Nanobody design against the protein phosphatase ImpM

Target, ImpM from Ideonella sakaiensis (possibly a single domain): MALGLYGKLPCQGDFVSRRLPWEFTQAWDDWLQAGLAQARTAIGADWHQTYLTAPLWRFQLAPGVLGAGGWAGLWFASVDRVGRQFPLTLVEPLPEGWRDRYVVLEQDEAYFPVEDVALRGLDPRIAFDAFDRSIESRSLLASVPSAALASVSSGLEAVSIDIDQIGARLLRLAADVDAGAALRTAQTAGRAESCFFTWGNEHHGPMLLRCSGLPSAAEFRGFLDGRWP

Starting nanobody (VHH): QVQLVESGGGLVQAGGSLRLSCAASGSNFDLSTLGWYRQAPGKQRELVAAINIFGSRKYADSVKGRFTISRDNAKNTVYLQMNSLKPGDTAVYYCNLKSILSLDDEEYWGQGTQVTVSS

Predicted complex (target, then binder):
Amino acid sequence: MALGLYGKLPCQGDFVSRRLPWEFTQAWDDWLQAGLAQARTAIGADWHQTYLTAPLWRFQLAPGVLGAGGWAGLWFASVDRVGRQFPLTLVEPLPEGWRDRYVVLEQDEAYFPVEDVALRGLDPRIAFDAFDRSIESRSLLASVPSAALASVSSGLEAVSIDIDQIGARLLRLAADVDAGAALRTAQTAGRAESCFFTWGNEHHGPMLLRCSGLPSAAEFRGFLDGRWP
Amino acid sequence: QVQLVESGGGLVQAGGSLRLSCAASGSNFDLSTLGWYRQAPGKQRELVAAINIFGSRKYADSVKGRFTISRDNAKNTVYLQMNSLKPGDTAVYYCNLKSILSLDDEEYWGQGTQVTVSS
């Protein structure tokens, strides 16, 4: 399994897609386009600053969220060569049967090198083919330790926000909490859920979001400004 | 001109704690990967902890569970909280900054701060 990509980056004039089936990219694009459009309207005059400083989000999609399989990845705010705004997503399919027991999101050591490579995509001077080869050589699954197969233990204390109109559960985490433990707990729900995690930005600390399906377009602003409807 | 200034080192008994700080100036701190390295006498400098611009961390195996790296972009400062210190943690600790905007992978280093753990 190899890490795919979809979206925009500054060295390219238009959307790029690599190693992803059309069905995934079409649904993911529809969700992002609708979410960004509604978030832009809701955020208003602060849109450009809010979008450009939005945090990176890790995600895991259970089977049933986007087709029959599971997915794990990350996405973050990006632009194309002329500054048109659209996120860059790095994502790969989960093996059949993994989705219920693995919390790929908890593995900072798996994510750190992928995130470092992703950062190079924000440089408008990078050669796209070299960037794509460096993405292709990586996997979020390749360094998952066998201890990640263990049952998730409970006991993490966090603020939980139940947002009825979006069916989401938001946890705001202290900066010094073990985010890996929180992520392991979040993955025990066992239904067609999406789970999103961020370390935050200068305005917001770490956040964990669980949602039935994907968050709606009306909810999408929360990824950018931390204001969940 | 990028400058990194470490503080918080000192002498501490085994089992104790210290918090190192590194204040940065003249840099794009928000767009940089920050790290702590250490060098004991007669040994090579080794990575202790790093934190990237997205907040992800990595640690040397010898410090996992005992040390925590964090960053405060508003103060241009990176921290290393060191708990359960052992005599083997004795070293000069160096702050490191790598900007993602640098074409040449420029690294910047602080002057170092001594940490001494007595038994």

The site centres on a helical stretch of the target, where hydrophobic Phe112 and Leu119 lie among charged Glu115, Asp116 and Arg120, with Trp199 on a nearby loop. The starting nanobody covers it mainly with CDR2, whose Asn52 and Ser56 both hydrogen-bond to target Glu115, while CDR3 reaches target Leu119, Arg120 and Arg125.

All structures and binding outcomes here are computed predictions, not measurements. Numbering is sequential along each chain, and residues below belong to the nanobody unless marked as the target's.

1. Asn52→Pro, Gly55→Pro and Arg57→His, all in CDR2, have a strongly negative predicted effect. In the starting design, Asn52 meets target Phe112 and Glu115, Arg57 rests against target Trp199, and Gly55 grazes the same ring. The candidate cannot be placed reliably, so its contacts are unknown. Proline cannot replace the asparagine's hydrogen bond and may distort the loop, but no swap is isolated.

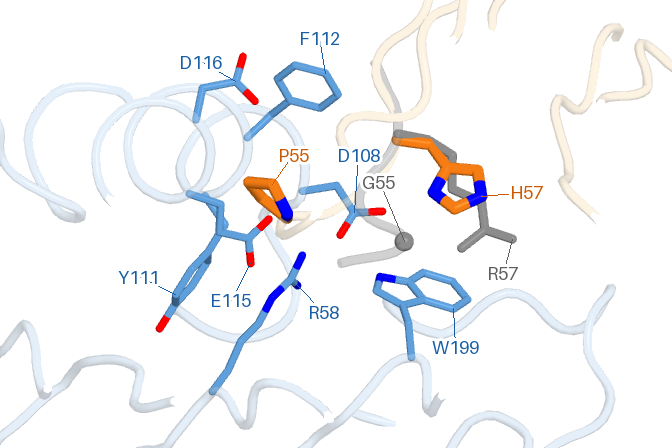
Arg57→His and Gly55→Pro overlaid on the starting pose, with old side chains in gray, new ones in orange and target residues, including Phe112, Glu115 and Trp199, in blue. Throughout, dashed lines are the polar contacts of just the one model drawn; only those that persist from model to model count as bonds in the text.

2. Ile53→Gln, Ser56→Asp and Arg57→Thr in CDR2 are expected to hurt badly. The original residues touch target Leu119, Glu115 and Trp199 respectively, and no dependable binding mode emerges for their replacements. Aspartate would put a negative charge beside target Glu115, a plausible cause, though losing the hydrophobic isoleucine could also matter.

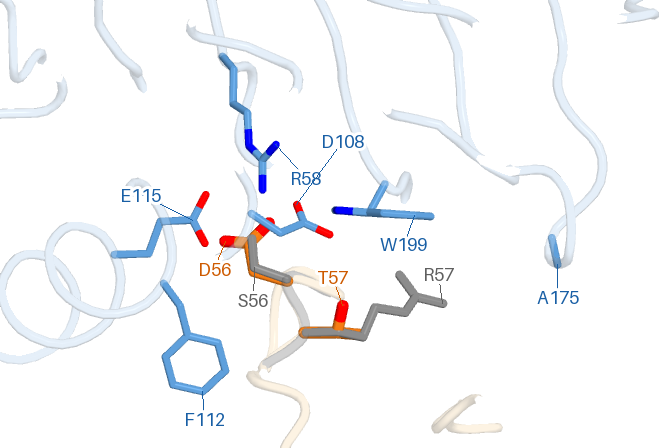
Ser56→Asp and Arg57→Thr overlaid on the starting pose, near target Arg58, Phe112, Glu115 and Trp199.

3. For Ser99→Asp in CDR3, the predicted effect is neutral. Neither side chain keeps a steady contact with the target, which probably explains why the added charge matters so little. The starting design remains the current lead.

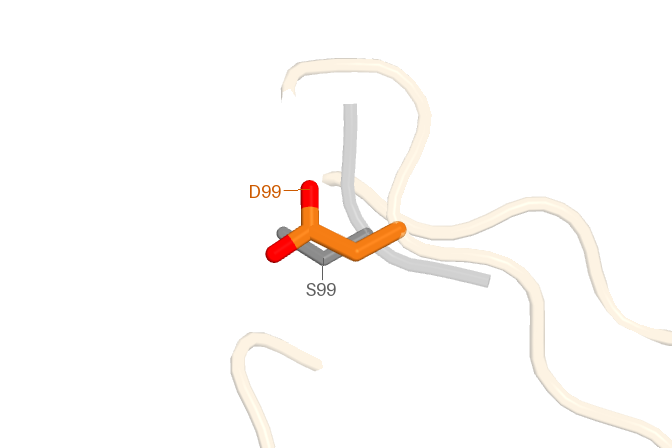
Ser99→Asp, with no target residue near enough to draw.

4. Gly55→Tyr and Lys58→Asn in CDR2, together with Ser99→Asp, are expected to help. Where glycine only brushes target Trp199, tyrosine lies against both that residue and target Asn201. Asn58 keeps the lysine's contact with target Phe112, and Asp99 stays unengaged. Elsewhere, Leu101 gains target Asp123 and Phe54 loses target Glu115. The added aromatic surface is a likely contributor, although its share cannot be separated from that of Asn58. This candidate becomes the current lead, carrying all three swaps forward.

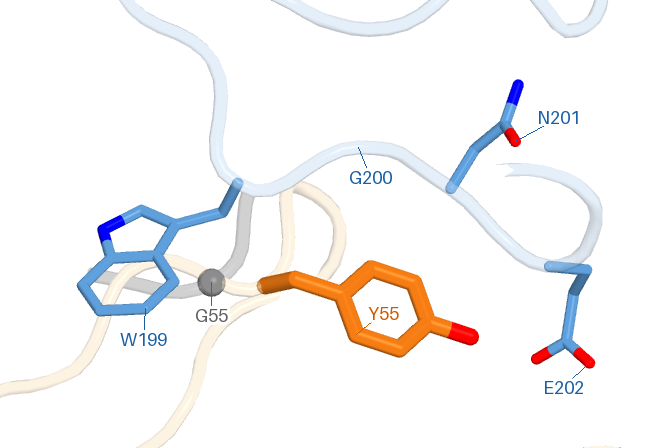
Gly55→Tyr beside target Trp199, Gly200, Asn201 and Glu202.

5. Phe54→Leu in CDR2, with Asp105→Glu and Glu107→Gln in CDR3, has a positive predicted effect. Leucine occupies the same hydrophobic patch as phenylalanine, formed by target Leu56, Phe76 and Leu119. The salt bridge from position 105 to target Arg120 fades to a marginal contact, and position 107 has no steady partner before or after.

Nearby, Tyr55 shifts from target Trp199 to target Glu202, Thr33 gains target Phe112, and the Arg57 backbone replaces Ser56 in bonding to target Arg58. Leu103 loses target Arg125. The smaller leucine may let CDR2 settle differently, but the gain belongs to the swaps as a group. All three enter the current lead.

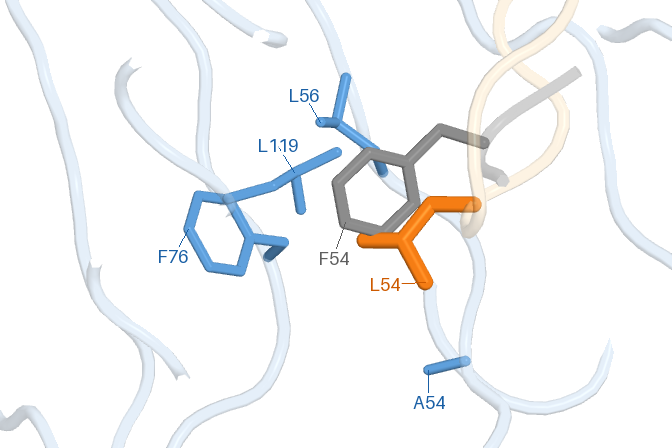
Phe54→Leu among target Ala54, Leu56, Phe76 and Leu119.

6. Leu54→Phe, Arg57→Tyr and Tyr59→Pro in CDR2 are expected to hurt severely. In the current lead, Leu54 sits in the hydrophobic patch while Arg57 and Tyr59 both lean on target Trp199. The candidate has no trustworthy placement. Since earlier designs accommodate Phe54, suspicion falls more on the other swaps, which could disturb the backbone and packing beside the tryptophan.

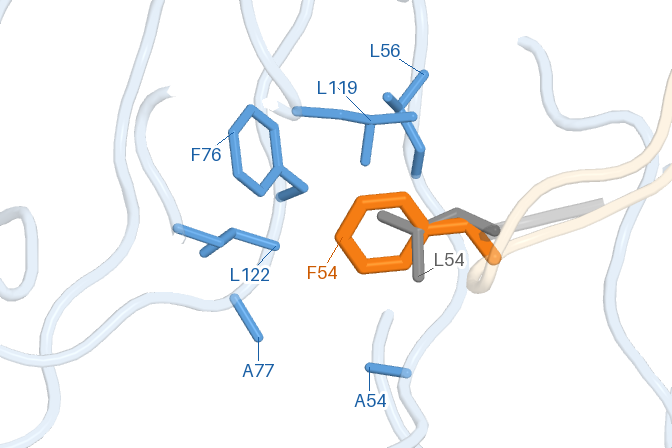
Leu54→Phe with target Leu56, Phe76, Leu119 and Leu122.

7. With Ile53→Phe alone in CDR2, the predicted effect is negative. The ring keeps the isoleucine's contact with target Leu119 and adds target Leu122, while Ile100 gains target Asp116 and Leu101 loses target Asp123. These contacts do not clearly explain the decline, though a bulkier residue may shift the neighbouring CDR3.

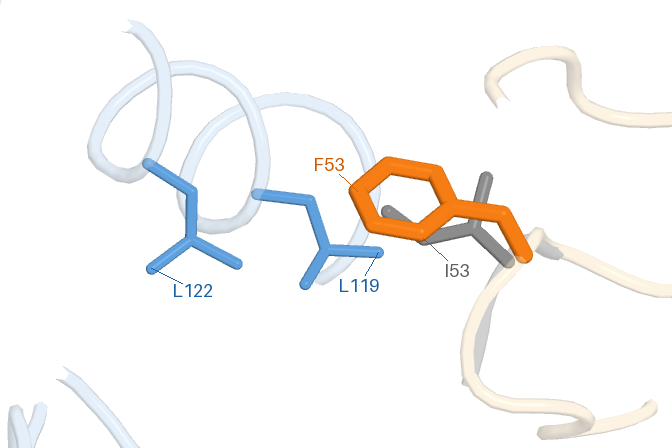
Ile53→Phe next to target Leu119 and Leu122.

8. Thr33→His in CDR1, plus Ile100→Val and Ser102→Leu in CDR3, has a large negative predicted effect. Position 33 trades contact with target Phe112 for a hydrogen bond to target Asp116. Val100 loses the isoleucine's packing against target Leu119 and its backbone bond to target Arg120, and position 102 loses a faint contact with that arginine. Framework Gly65 and Thr68 gain target Asp176 and Ala175 respectively, which apparently cannot offset a looser hold on the central helix.

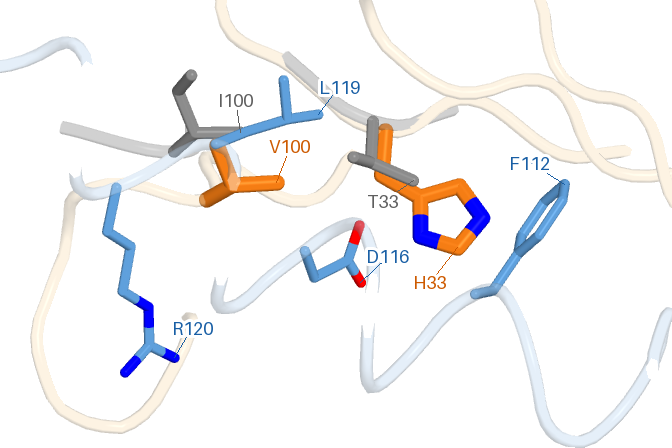
Thr33→His and Ile100→Val facing target Phe112, Asp116, Leu119 and Arg120.

9. Glu105→Gly in CDR3 is expected neither to help nor to hurt. The glutamate only skims target Arg120, so there is presumably little to lose when glycine leaves it. Thr68 picks up target Ala175, and the current lead keeps Glu105.

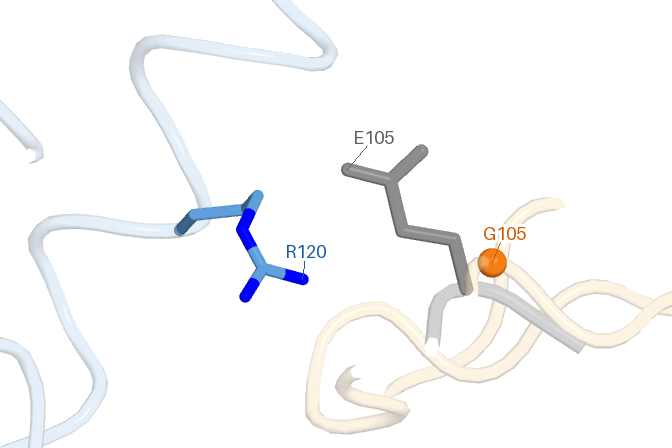
Glu105→Gly near target Arg120.

10. Ile53→Trp and Arg57→Met in CDR2, with Leu101→Lys in CDR3, are expected to hurt. Trp53 still meets target Leu119. Met57 retains the backbone bonds to target Arg58 and Trp199 and still lies against the tryptophan, but lacks the arginine's side-chain hydrogen bond. Lys101 hardly reaches target Asp123, the leucine's partner.

Ser56 regains target Arg58, and Ile100 and Leu103 move against target Arg120, yet Asn52 loses its bond to target Glu115. That loss, or excess bulk at position 53 as in candidate 7, may account for the result.

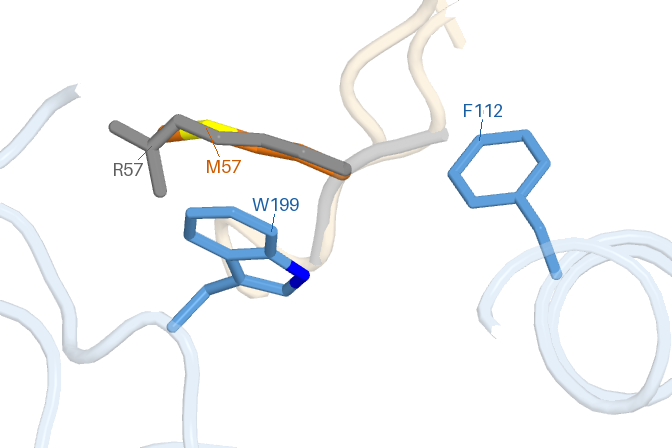
Arg57→Met with target Phe112 and Trp199.

11. For Thr33→Asn in CDR1 with Asn52→Arg and Arg57→Lys in CDR2, the predicted effect is sharply negative. In the current lead, Thr33 touches target Phe112, Arg57 holds target Trp199, and Asn52 nestles against target Phe112 and Leu119 while bonding to target Glu115. A long arginine may not fit the asparagine's space, but the modelled complex is too uncertain to show new contacts or single out a swap.

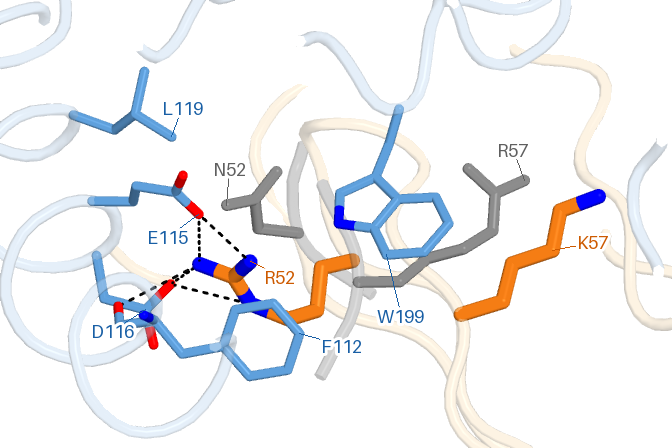
Asn52→Arg and Arg57→Lys near target Phe112, Glu115, Leu119 and Trp199.

12. Ile51→Leu and Ser56→Thr in CDR2, with Leu101→Ile in CDR3, are expected to hurt greatly. Position 51 still grazes target Phe112, and position 101 still meets target Asp123. Thr56 keeps the serine's hydrogen bond to target Glu115 but now also presses against that residue and target Leu56, while Asn52 loses its own bond to the glutamate. The extra methyl group may crowd this polar cluster, although it is not tested alone.

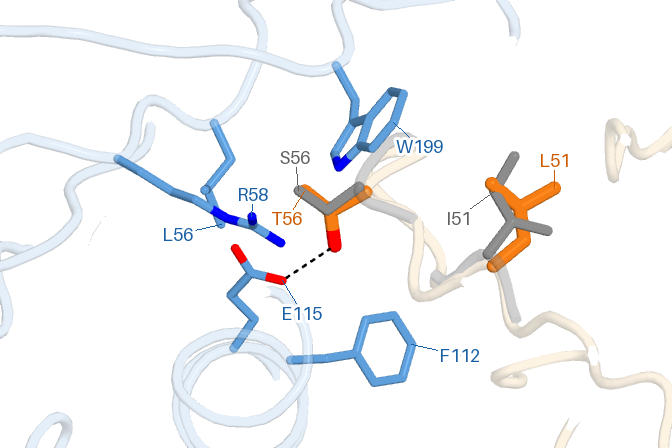
Ser56→Thr and Ile51→Leu with target Leu56, Arg58, Phe112 and Glu115.

13. Ser56→Tyr by itself has a strongly negative predicted effect. Serine offers target Glu115 a hydroxyl close to the CDR2 backbone, and with tyrosine the nanobody finds no convincing position. Tyrosine carries its hydroxyl beyond a large ring, so lack of room is a reasonable inference, consistent with candidate 12.

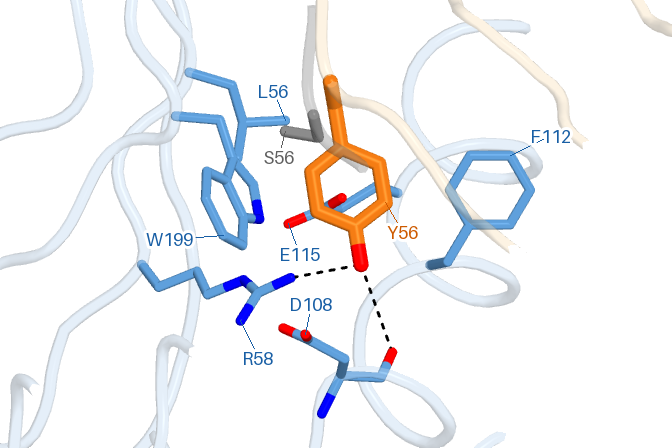
Ser56→Tyr among target Leu56, Arg58, Phe112, Glu115 and Trp199.

14. Arg57→Lys alone in CDR2 is expected to help. Lysine preserves the backbone bonds to target Arg58 and Trp199, along with the packing against the tryptophan. The arginine's side-chain bond to the target Trp199 backbone disappears, while Tyr59 gains a backbone hydrogen bond to target Asp108. A slimmer side chain of the same charge may let this segment seat better. Lys57 joins the current lead, and its result points to the swaps at 33 or 52 as the likelier trouble in candidate 11.

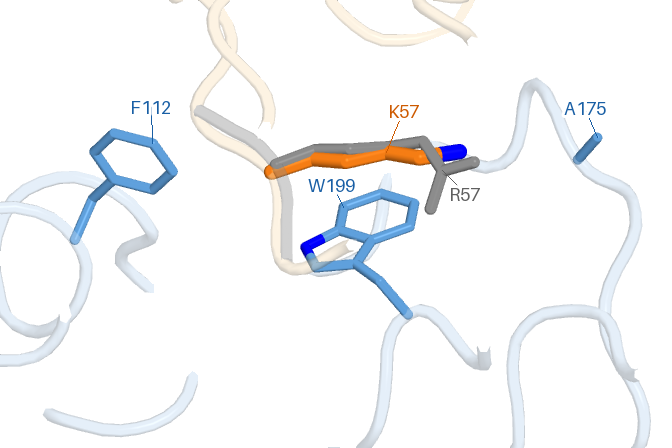
Arg57→Lys beside target Phe112, Ala175 and Trp199.

The best design overall is candidate 14: QVQLVESGGGLVQAGGSLRLSCAASGSNFDLSTLGWYRQAPGKQRELVAAINILYSKNYADSVKGRFTISRDNAKNTVYLQMNSLKPGDTAVYYCNLKDILSLDEEQYWGQGTQVTVSS

It carries Phe54→Leu, Gly55→Tyr, Arg57→Lys, Lys58→Asn, Ser99→Asp, Asp105→Glu and Glu107→Gln, and its predicted binding is far better than that of the starting design. In its confidently modelled interface, Thr33 hydrogen-bonds to target Asp116 and Tyr55 to target Glu202. Salt bridges join Lys98 to target Asp116 and Glu105 to target Arg120.

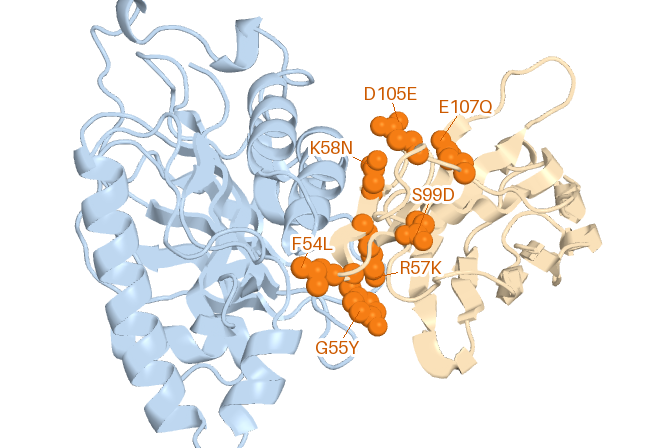
The whole final complex, with the target in pale blue, the nanobody in pale orange and side chains that differ from the start as orange spheres.

The predictions favor an interface carried by CDR2, with compact polar residues and medium-sized aliphatic ones facing the target helix. Thr33, Ala50, Asn52 and Asn58 cover target Phe112, with Asn52 also bonding to target Glu115, while Ile53, Leu54 and Ile100 surround target Leu119. Along the target loop from Trp199 to Glu202, the favored arrangement has tyrosines at 55 and 59 and lysine at 57. Position 56 fares best as a small serine, whereas 99 and 105 tolerate the swaps tried.

The clearest things to avoid, each predicted from a single swap, are an aromatic ring at 53 or 56. Combined swaps also argue, less directly, against prolines in CDR2, replacing Asn52 or Thr33, and shortening Ile100.